# A nanobody against a low-complexity protein from Nostoc

The target, a low-complexity protein from an unclassified Nostoc, or possibly one domain of it: MEITTEQLLTKYVAGERNFAGIDLKRATDTAGIELLKGANLRGINLRGANLHSADLKGVDLSRAELTGANLCSADLRGANLSEAILVGANLRSASLGSANLTCACLESANLIPI

The starting binder, a nanobody (VHH): QVQLQESGGGLVQAGGSLRLSCAASGSISEPVILTWYRQAPGKQREWVATMHPGGRLNYASSVEGRFTLSRDNAKNTVYLQMNSLKPEDTAVYYCNLFQDDEGYWGQGTQVTVSS

The two are predicted to dock like this:
Amino acid sequence: MEITTEQLLTKYVAGERNFAGIDLKRATDTAGIELLKGANLRGINLRGANLHSADLKGVDLSRAELTGANLCSADLRGANLSEAILVGANLRSASLGSANLTCACLESANLIPI
Amino acid sequence: QVQLQESGGGLVQAGGSLRLSCAASGSISEPVILTWYRQAPGKQREWVATMHPGGRLNYASSVEGRFTLSRDNAKNTVYLQMNSLKPEDTAVYYCNLFQDDEGYWGQGTQVTVSS
């Protein structure tokens, strides 16, 4: 299911945590790009989600379920991924500068090249 | 259904101030995203400022330090306080409200800053 950044953020704040398999529509304007920057998405379930090229700078994805997620070319600079489950996630070409990966599970994740 | 009405625009000299209002005619439901945009003649619409769900504020770099968002829940109204106005701030200003998977737009208010 394709959803926008506005839908993701408002549904999360309303208490929804299950976003498995979504296709996140990439924001093309500055307001949409800036909307998730620094956002609290702690504990979100994004298992198998398509996050290709998403702008996730500074986002709190601590304890997120990201098993099998597509994060190819995503911008995760400064993101908090502590304790996230990234088993089998595609992080090819993702930007991870200053990201917090403390206790993240990266078994079988694709990190080539970052 | 929500209808939005912007007001508070006008003609002001450079260095002056205006406060824009965006009044909602229906209930504002949480969670909500409240955004101001502006559009000058012949230009693309430009993002100005956003109030995130929960009240976090974010500003375009061109206005940060000069513009301030605020909200009066009792009046269902969002404000944009614009200080130290410059001629390049001249535009029609629009408010946008996103709630319940729907986006709502006002019709805009003209701001003209003379040098």

Numbering runs sequentially along each chain. All structures here are models, and the binding outcomes are predicted from them rather than measured.

The site joins two stretches of the target: helical residues from E6 to A14, and helix and loop residues from D29 to A39. The binder meets the first with P31 of CDR1, P53 of CDR2, and F98 and D101 of CDR3. It meets the second with framework W47 and with H52 and R56 of CDR2. Binder I33, in CDR1, spans both. Each trial mutates the running best, initially the starting design, and is compared with it.

## The CDR loops along the E6–A14 stretch

Trial 1, V32->F, is predicted to improve binding. This CDR1 valine has no consistent contact with the target, and phenylalanine only grazes target T10, so the contacts do little to explain the gain. F32 joins the running best.

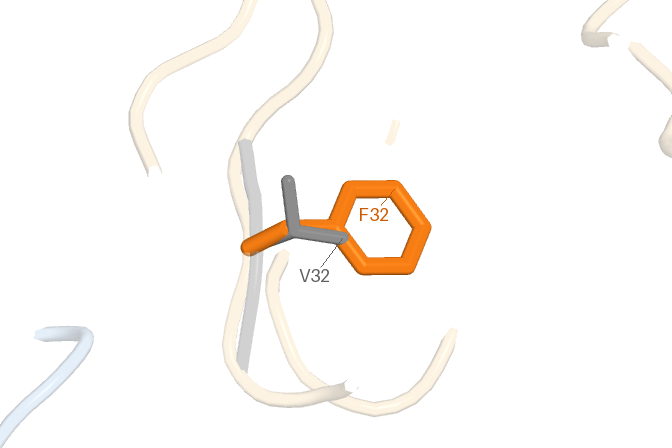
V32->F, with no target residue near enough to draw; close-ups show old side chains in gray, new ones in orange and target residues in blue. In every panel, a dashed line is a polar contact in that particular model; the discussion ignores those that don't recur across predictions.

Trial 2, D101->T, brings a large predicted loss. The CDR3 aspartate forms a salt bridge with target K11, whereas the threonine variant has no reliable pose. A neutral side chain cannot pair charges with lysine, which probably accounts for the loss. D101 stays.

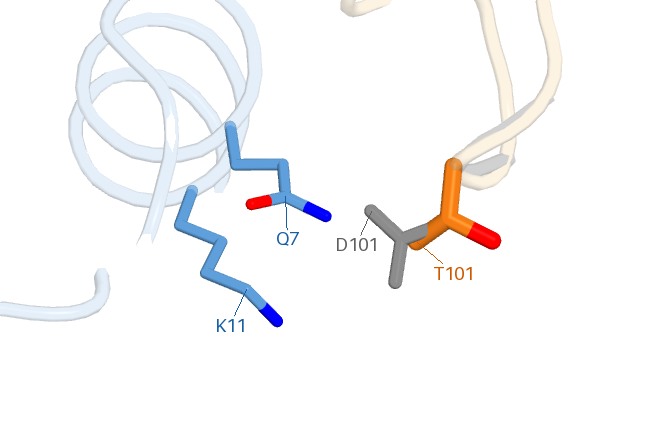
D101->T beside target Q7 and K11.

In trial 3, R56->Y + F98->N, predicted affinity is far lower. Binder R56 normally hydrogen-bonds to the backbone of target K37, while F98 lies against target E6, Q7 and T10. Replacing the long, charged donor and the aromatic ring leaves the pose uncertain. Either mutation could be responsible, and neither is kept.

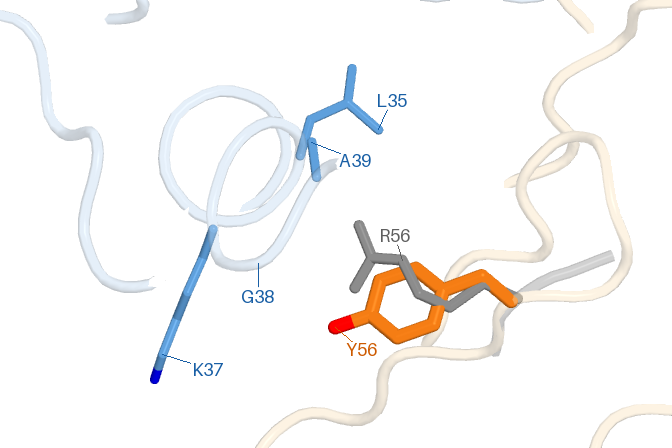
R56->Y, laid onto the earlier pose, with target L35, K37, G38 and A39.

Trial 4, P31->L, is predicted to weaken binding. Proline in CDR1 covers target T10, V13 and A14, but leucine reaches only V13 and A14. Although binder R56 gains contact with target A39, leucine's shape seems to suit this patch less well. The running best keeps proline.

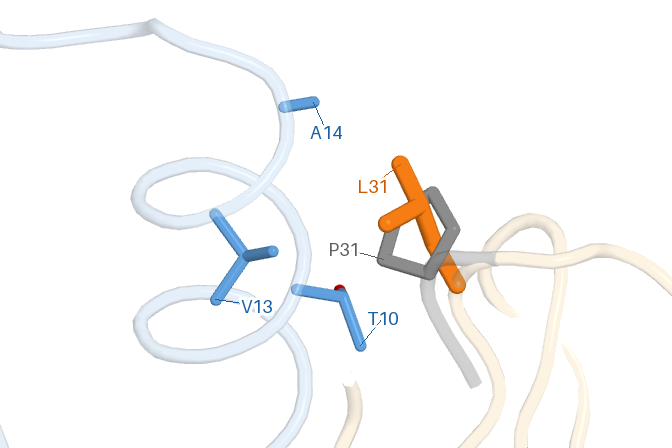
P31->L against target T10, V13 and A14.

Trial 5, F98->L + D101->S, is much less likely to bind, by the model. CDR3 gives up both the ring on target E6, Q7 and T10 and the charge facing target K11, and no dependable pose emerges. The two effects cannot be separated here, and both mutations are dropped.

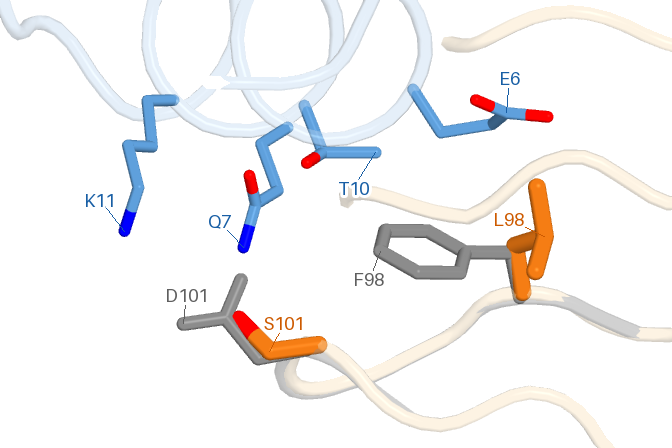
F98->L + D101->S, laid onto the earlier pose, with target E6, Q7, T10 and K11.

Trial 6, P53->W, is predicted to impair binding severely. The CDR2 proline nestles against target L9, T10 and V13; with tryptophan, the binder cannot be placed confidently. The indole may be too large, or the loop may need proline's rigidity. P53 remains.

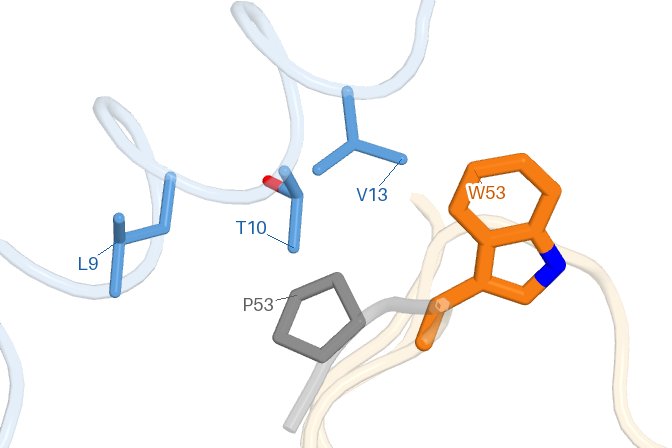
P53->W near target L9, T10 and V13.

## The hydrophobic surface around target V13 and L35

Trial 7, P31->I + N58->L, gives a predicted gain. Isoleucine preserves proline's contacts with target T10, V13 and A14, perhaps because it branches closer to the backbone than leucine. In CDR2, an asparagine that merely brushes target E34 becomes a leucine resting on target L35, a natural hydrophobic pairing.

Nearby, binder I33 reaches target L9, and framework Y37 moves from target A31 to T30. Binder W47 trades packing on those two residues for a hydrogen bond between its backbone and that of A31. Both mutations are carried forward, though neither can be credited alone.

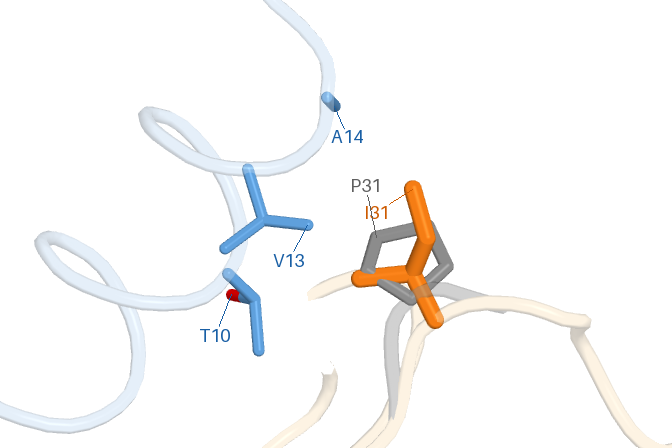
P31->I against target T10, V13 and A14.

With I33->K in trial 8, predicted affinity is much lower. The CDR1 isoleucine sits among target E6, L9, T10 and L35, and the lysine variant finds no convincing pose. Burying a charge beside two leucines probably costs more than any attraction to E6 repays. Isoleucine is retained.

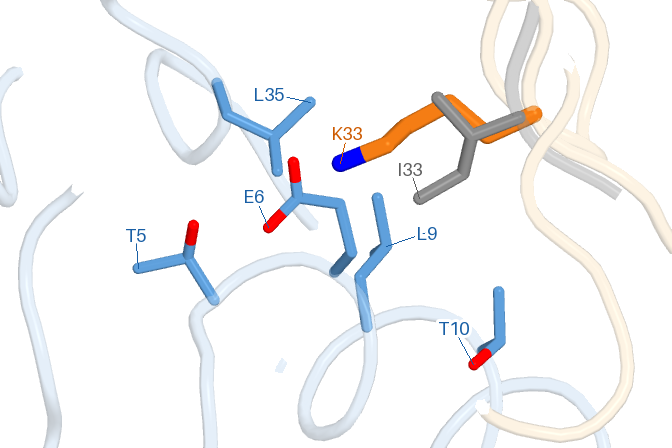
Binder I33->K, laid onto the earlier pose, with target T5, E6, L9, T10 and L35.

## CDR3 at target Q7 and CDR2 at target L35

Trial 9, F98->Y + D101->G, is predicted to weaken binding greatly. Tyrosine adds a hydroxyl to the ring facing target E6, Q7 and T10, and glycine removes the partner of target K11. The pose becomes unreliable. Given trial 2, the missing charge may suffice, leaving tyrosine's own effect unknown. Neither mutation is kept.

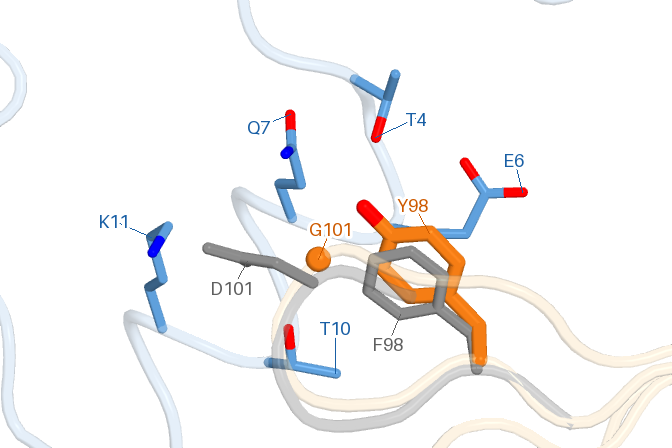
F98->Y + D101->G, laid onto the earlier pose, with target E6, Q7, T10 and K11.

Trial 10, H52->F, produces a large predicted loss. The CDR2 histidine touches target L9 and L35 and hydrogen-bonds to the L35 backbone. Phenylalanine keeps the packing without that bond, and binder W47 loses its backbone bond to target A31 as the framework contacts rearrange. The larger ring may fit poorly, but the contacts do not settle the cause. The running best is unchanged.

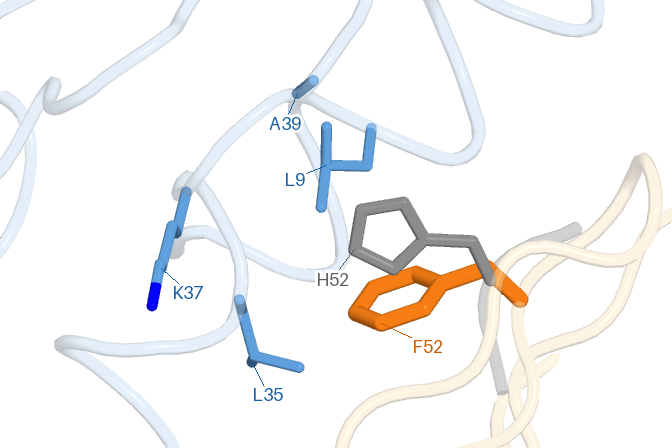
H52->F among target L9, L35, K37 and A39.

Trial 11, I33->R + H52->V, is far less likely to bind, by the model. Both original residues contact target L9 and L35, and the variant has no trustworthy pose. Arginine plausibly repeats lysine's problem of charge in a hydrophobic setting, while valine's part is unresolved. Both are discarded.

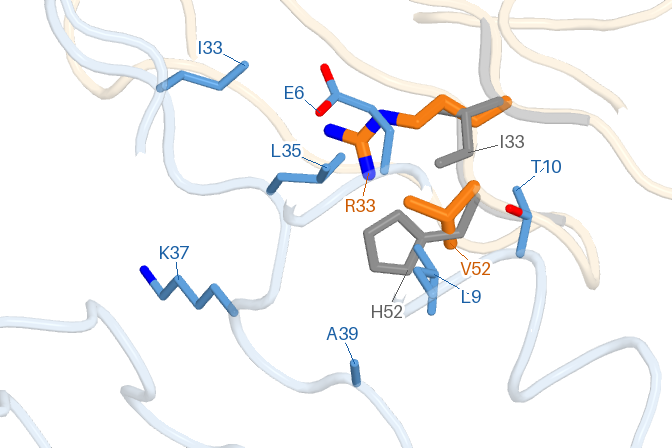
Binder I33->R + H52->V, laid onto the earlier pose, with target residues including E6, L9, T10 and L35.

Trial 12, I31->T + L58->M, is predicted to impair binding sharply. Binder I31 covers target T10, V13 and A14, and L58 meets target L35. Neither replacement holds a steady contact, and the binder shifts position. Threonine's polarity, methionine's flexibility or both may loosen the packing, so I31 and L58 stay.

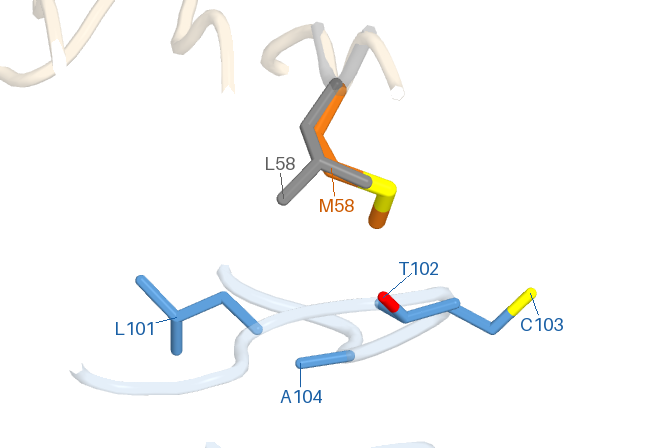
L58->M, with the old binder laid onto the new pose, near target L101, T102, C103 and A104.

For trial 13, F98->L, predicted affinity is far lower. Without the ring on target E6, Q7 and T10, the binder's placement is uncertain even though it retains D101. This isolates one mutation from trial 5 and suggests that hydrophobicity alone cannot replace a broad, flat ring. F98 is kept.

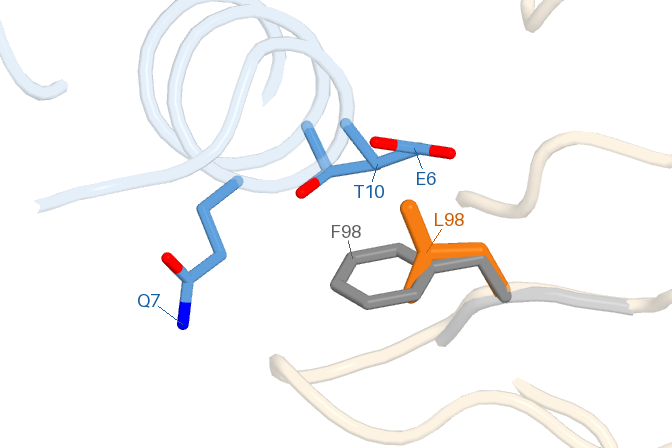
F98->L, laid onto the earlier pose, with target E6, Q7 and T10.

Trial 14, T50->S + D101->E, brings a large predicted loss. Serine in CDR2, like threonine, only skims target L35. Glutamate keeps the salt bridge to target K11 and adds a hydrogen bond to target Q7. However, the pose shifts: binder H52 and P53 leave target L9, and H52 loses its bond to L35. The longer acid may displace the binder, though serine could contribute. Neither is adopted.

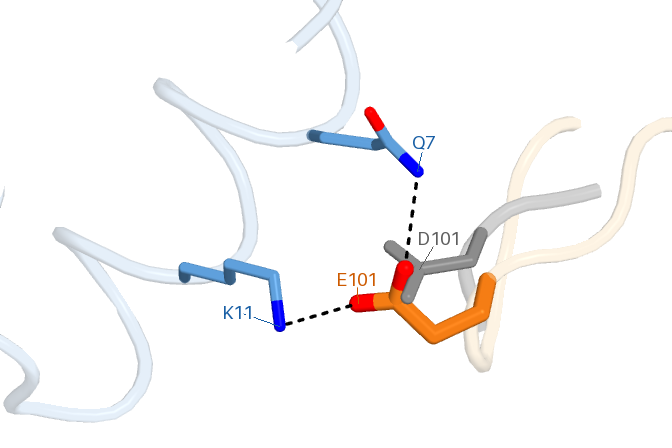
D101->E beside target Q7 and K11.

Trial 15, F98->W, is predicted to weaken binding greatly. Tryptophan still covers target E6, Q7 and T10, but binder D101 loses its salt bridge to target K11, and binder W47 its backbone bond to target A31. The bigger ring apparently disturbs the surrounding fit, and phenylalanine remains.

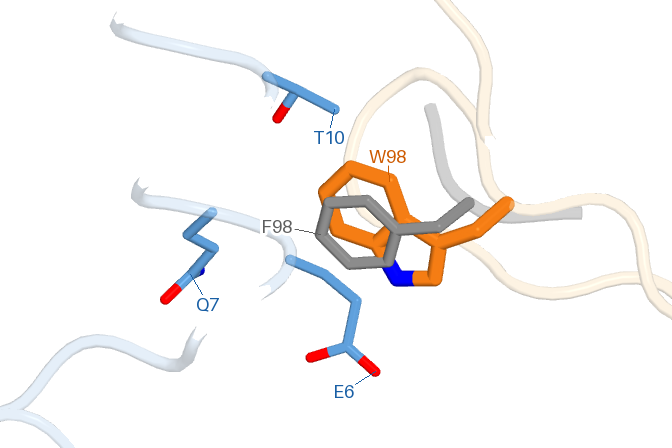
F98->W against target E6, Q7 and T10.

Trial 16, H52->A, is predicted to strengthen binding. Alanine gives up histidine's packing on target L9 and its backbone bond to target L35, which it now scarcely touches. Binder I33 also leaves L9. In the framework, Y37 returns to target A31, and W47 exchanges its backbone bond for packing on target T30 and A31.

Both hydrogen bonds lost in trial 10 therefore look dispensable. Size fits the results better: a small residue may let its neighbours settle where phenylalanine crowds them. A52 enters the running best.

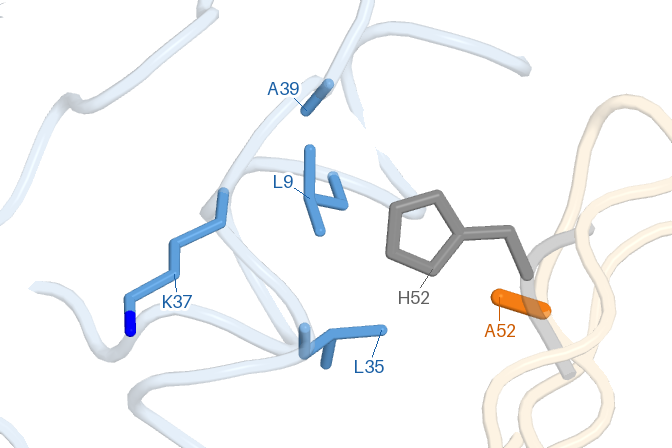
H52->A among target L9, L35, K37 and A39.

## The whole interface

The overall best design carries P31->I + V32->F + H52->A + N58->L. Its predicted affinity is far higher than that of the start, and its interface is modelled with confidence.

Final sequence: QVQLQESGGGLVQAGGSLRLSCAASGSISEIFILTWYRQAPGKQREWVATMAPGGRLLYASSVEGRFTLSRDNAKNTVYLQMNSLKPEDTAVYYCNLFQDDEGYWGQGTQVTVSS

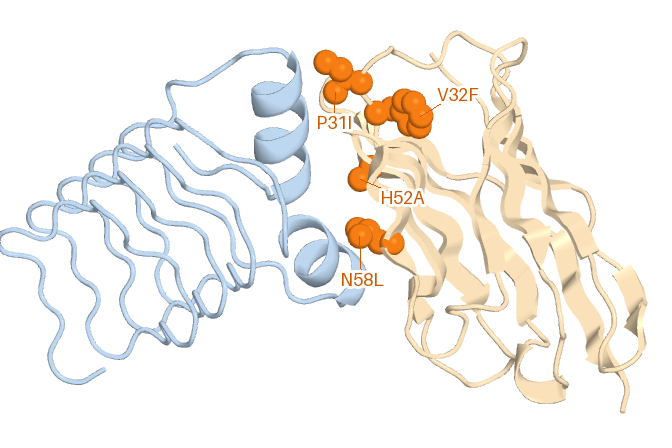
The final complex, with the target pale blue, the binder pale orange and side chains that differ from the start as orange spheres.

The predictions favor closely fitted hydrophobic side chains across both stretches of the site. Binder I31 covers target T10, V13 and A14, binder I33 links target E6 and T10 to L35, and binder P53 and L58 rest on target V13 and L35 respectively. Framework aromatics Y37 and W47 together cover target T30, A31 and E34, while binder R56 hydrogen-bonds to the backbone of target L35 and K37.

In CDR3, they favor phenylalanine at 98 against target E6, Q7 and T10, and aspartate at 101 opposite target K11. They also favor a small residue at binder position 52 and, for unclear reasons, phenylalanine at 32. By the model, a binder should avoid positive charge at 33, large aromatic rings at 52 or 53, leucine at 31, leucine or tryptophan at 98, and a neutral residue at 101.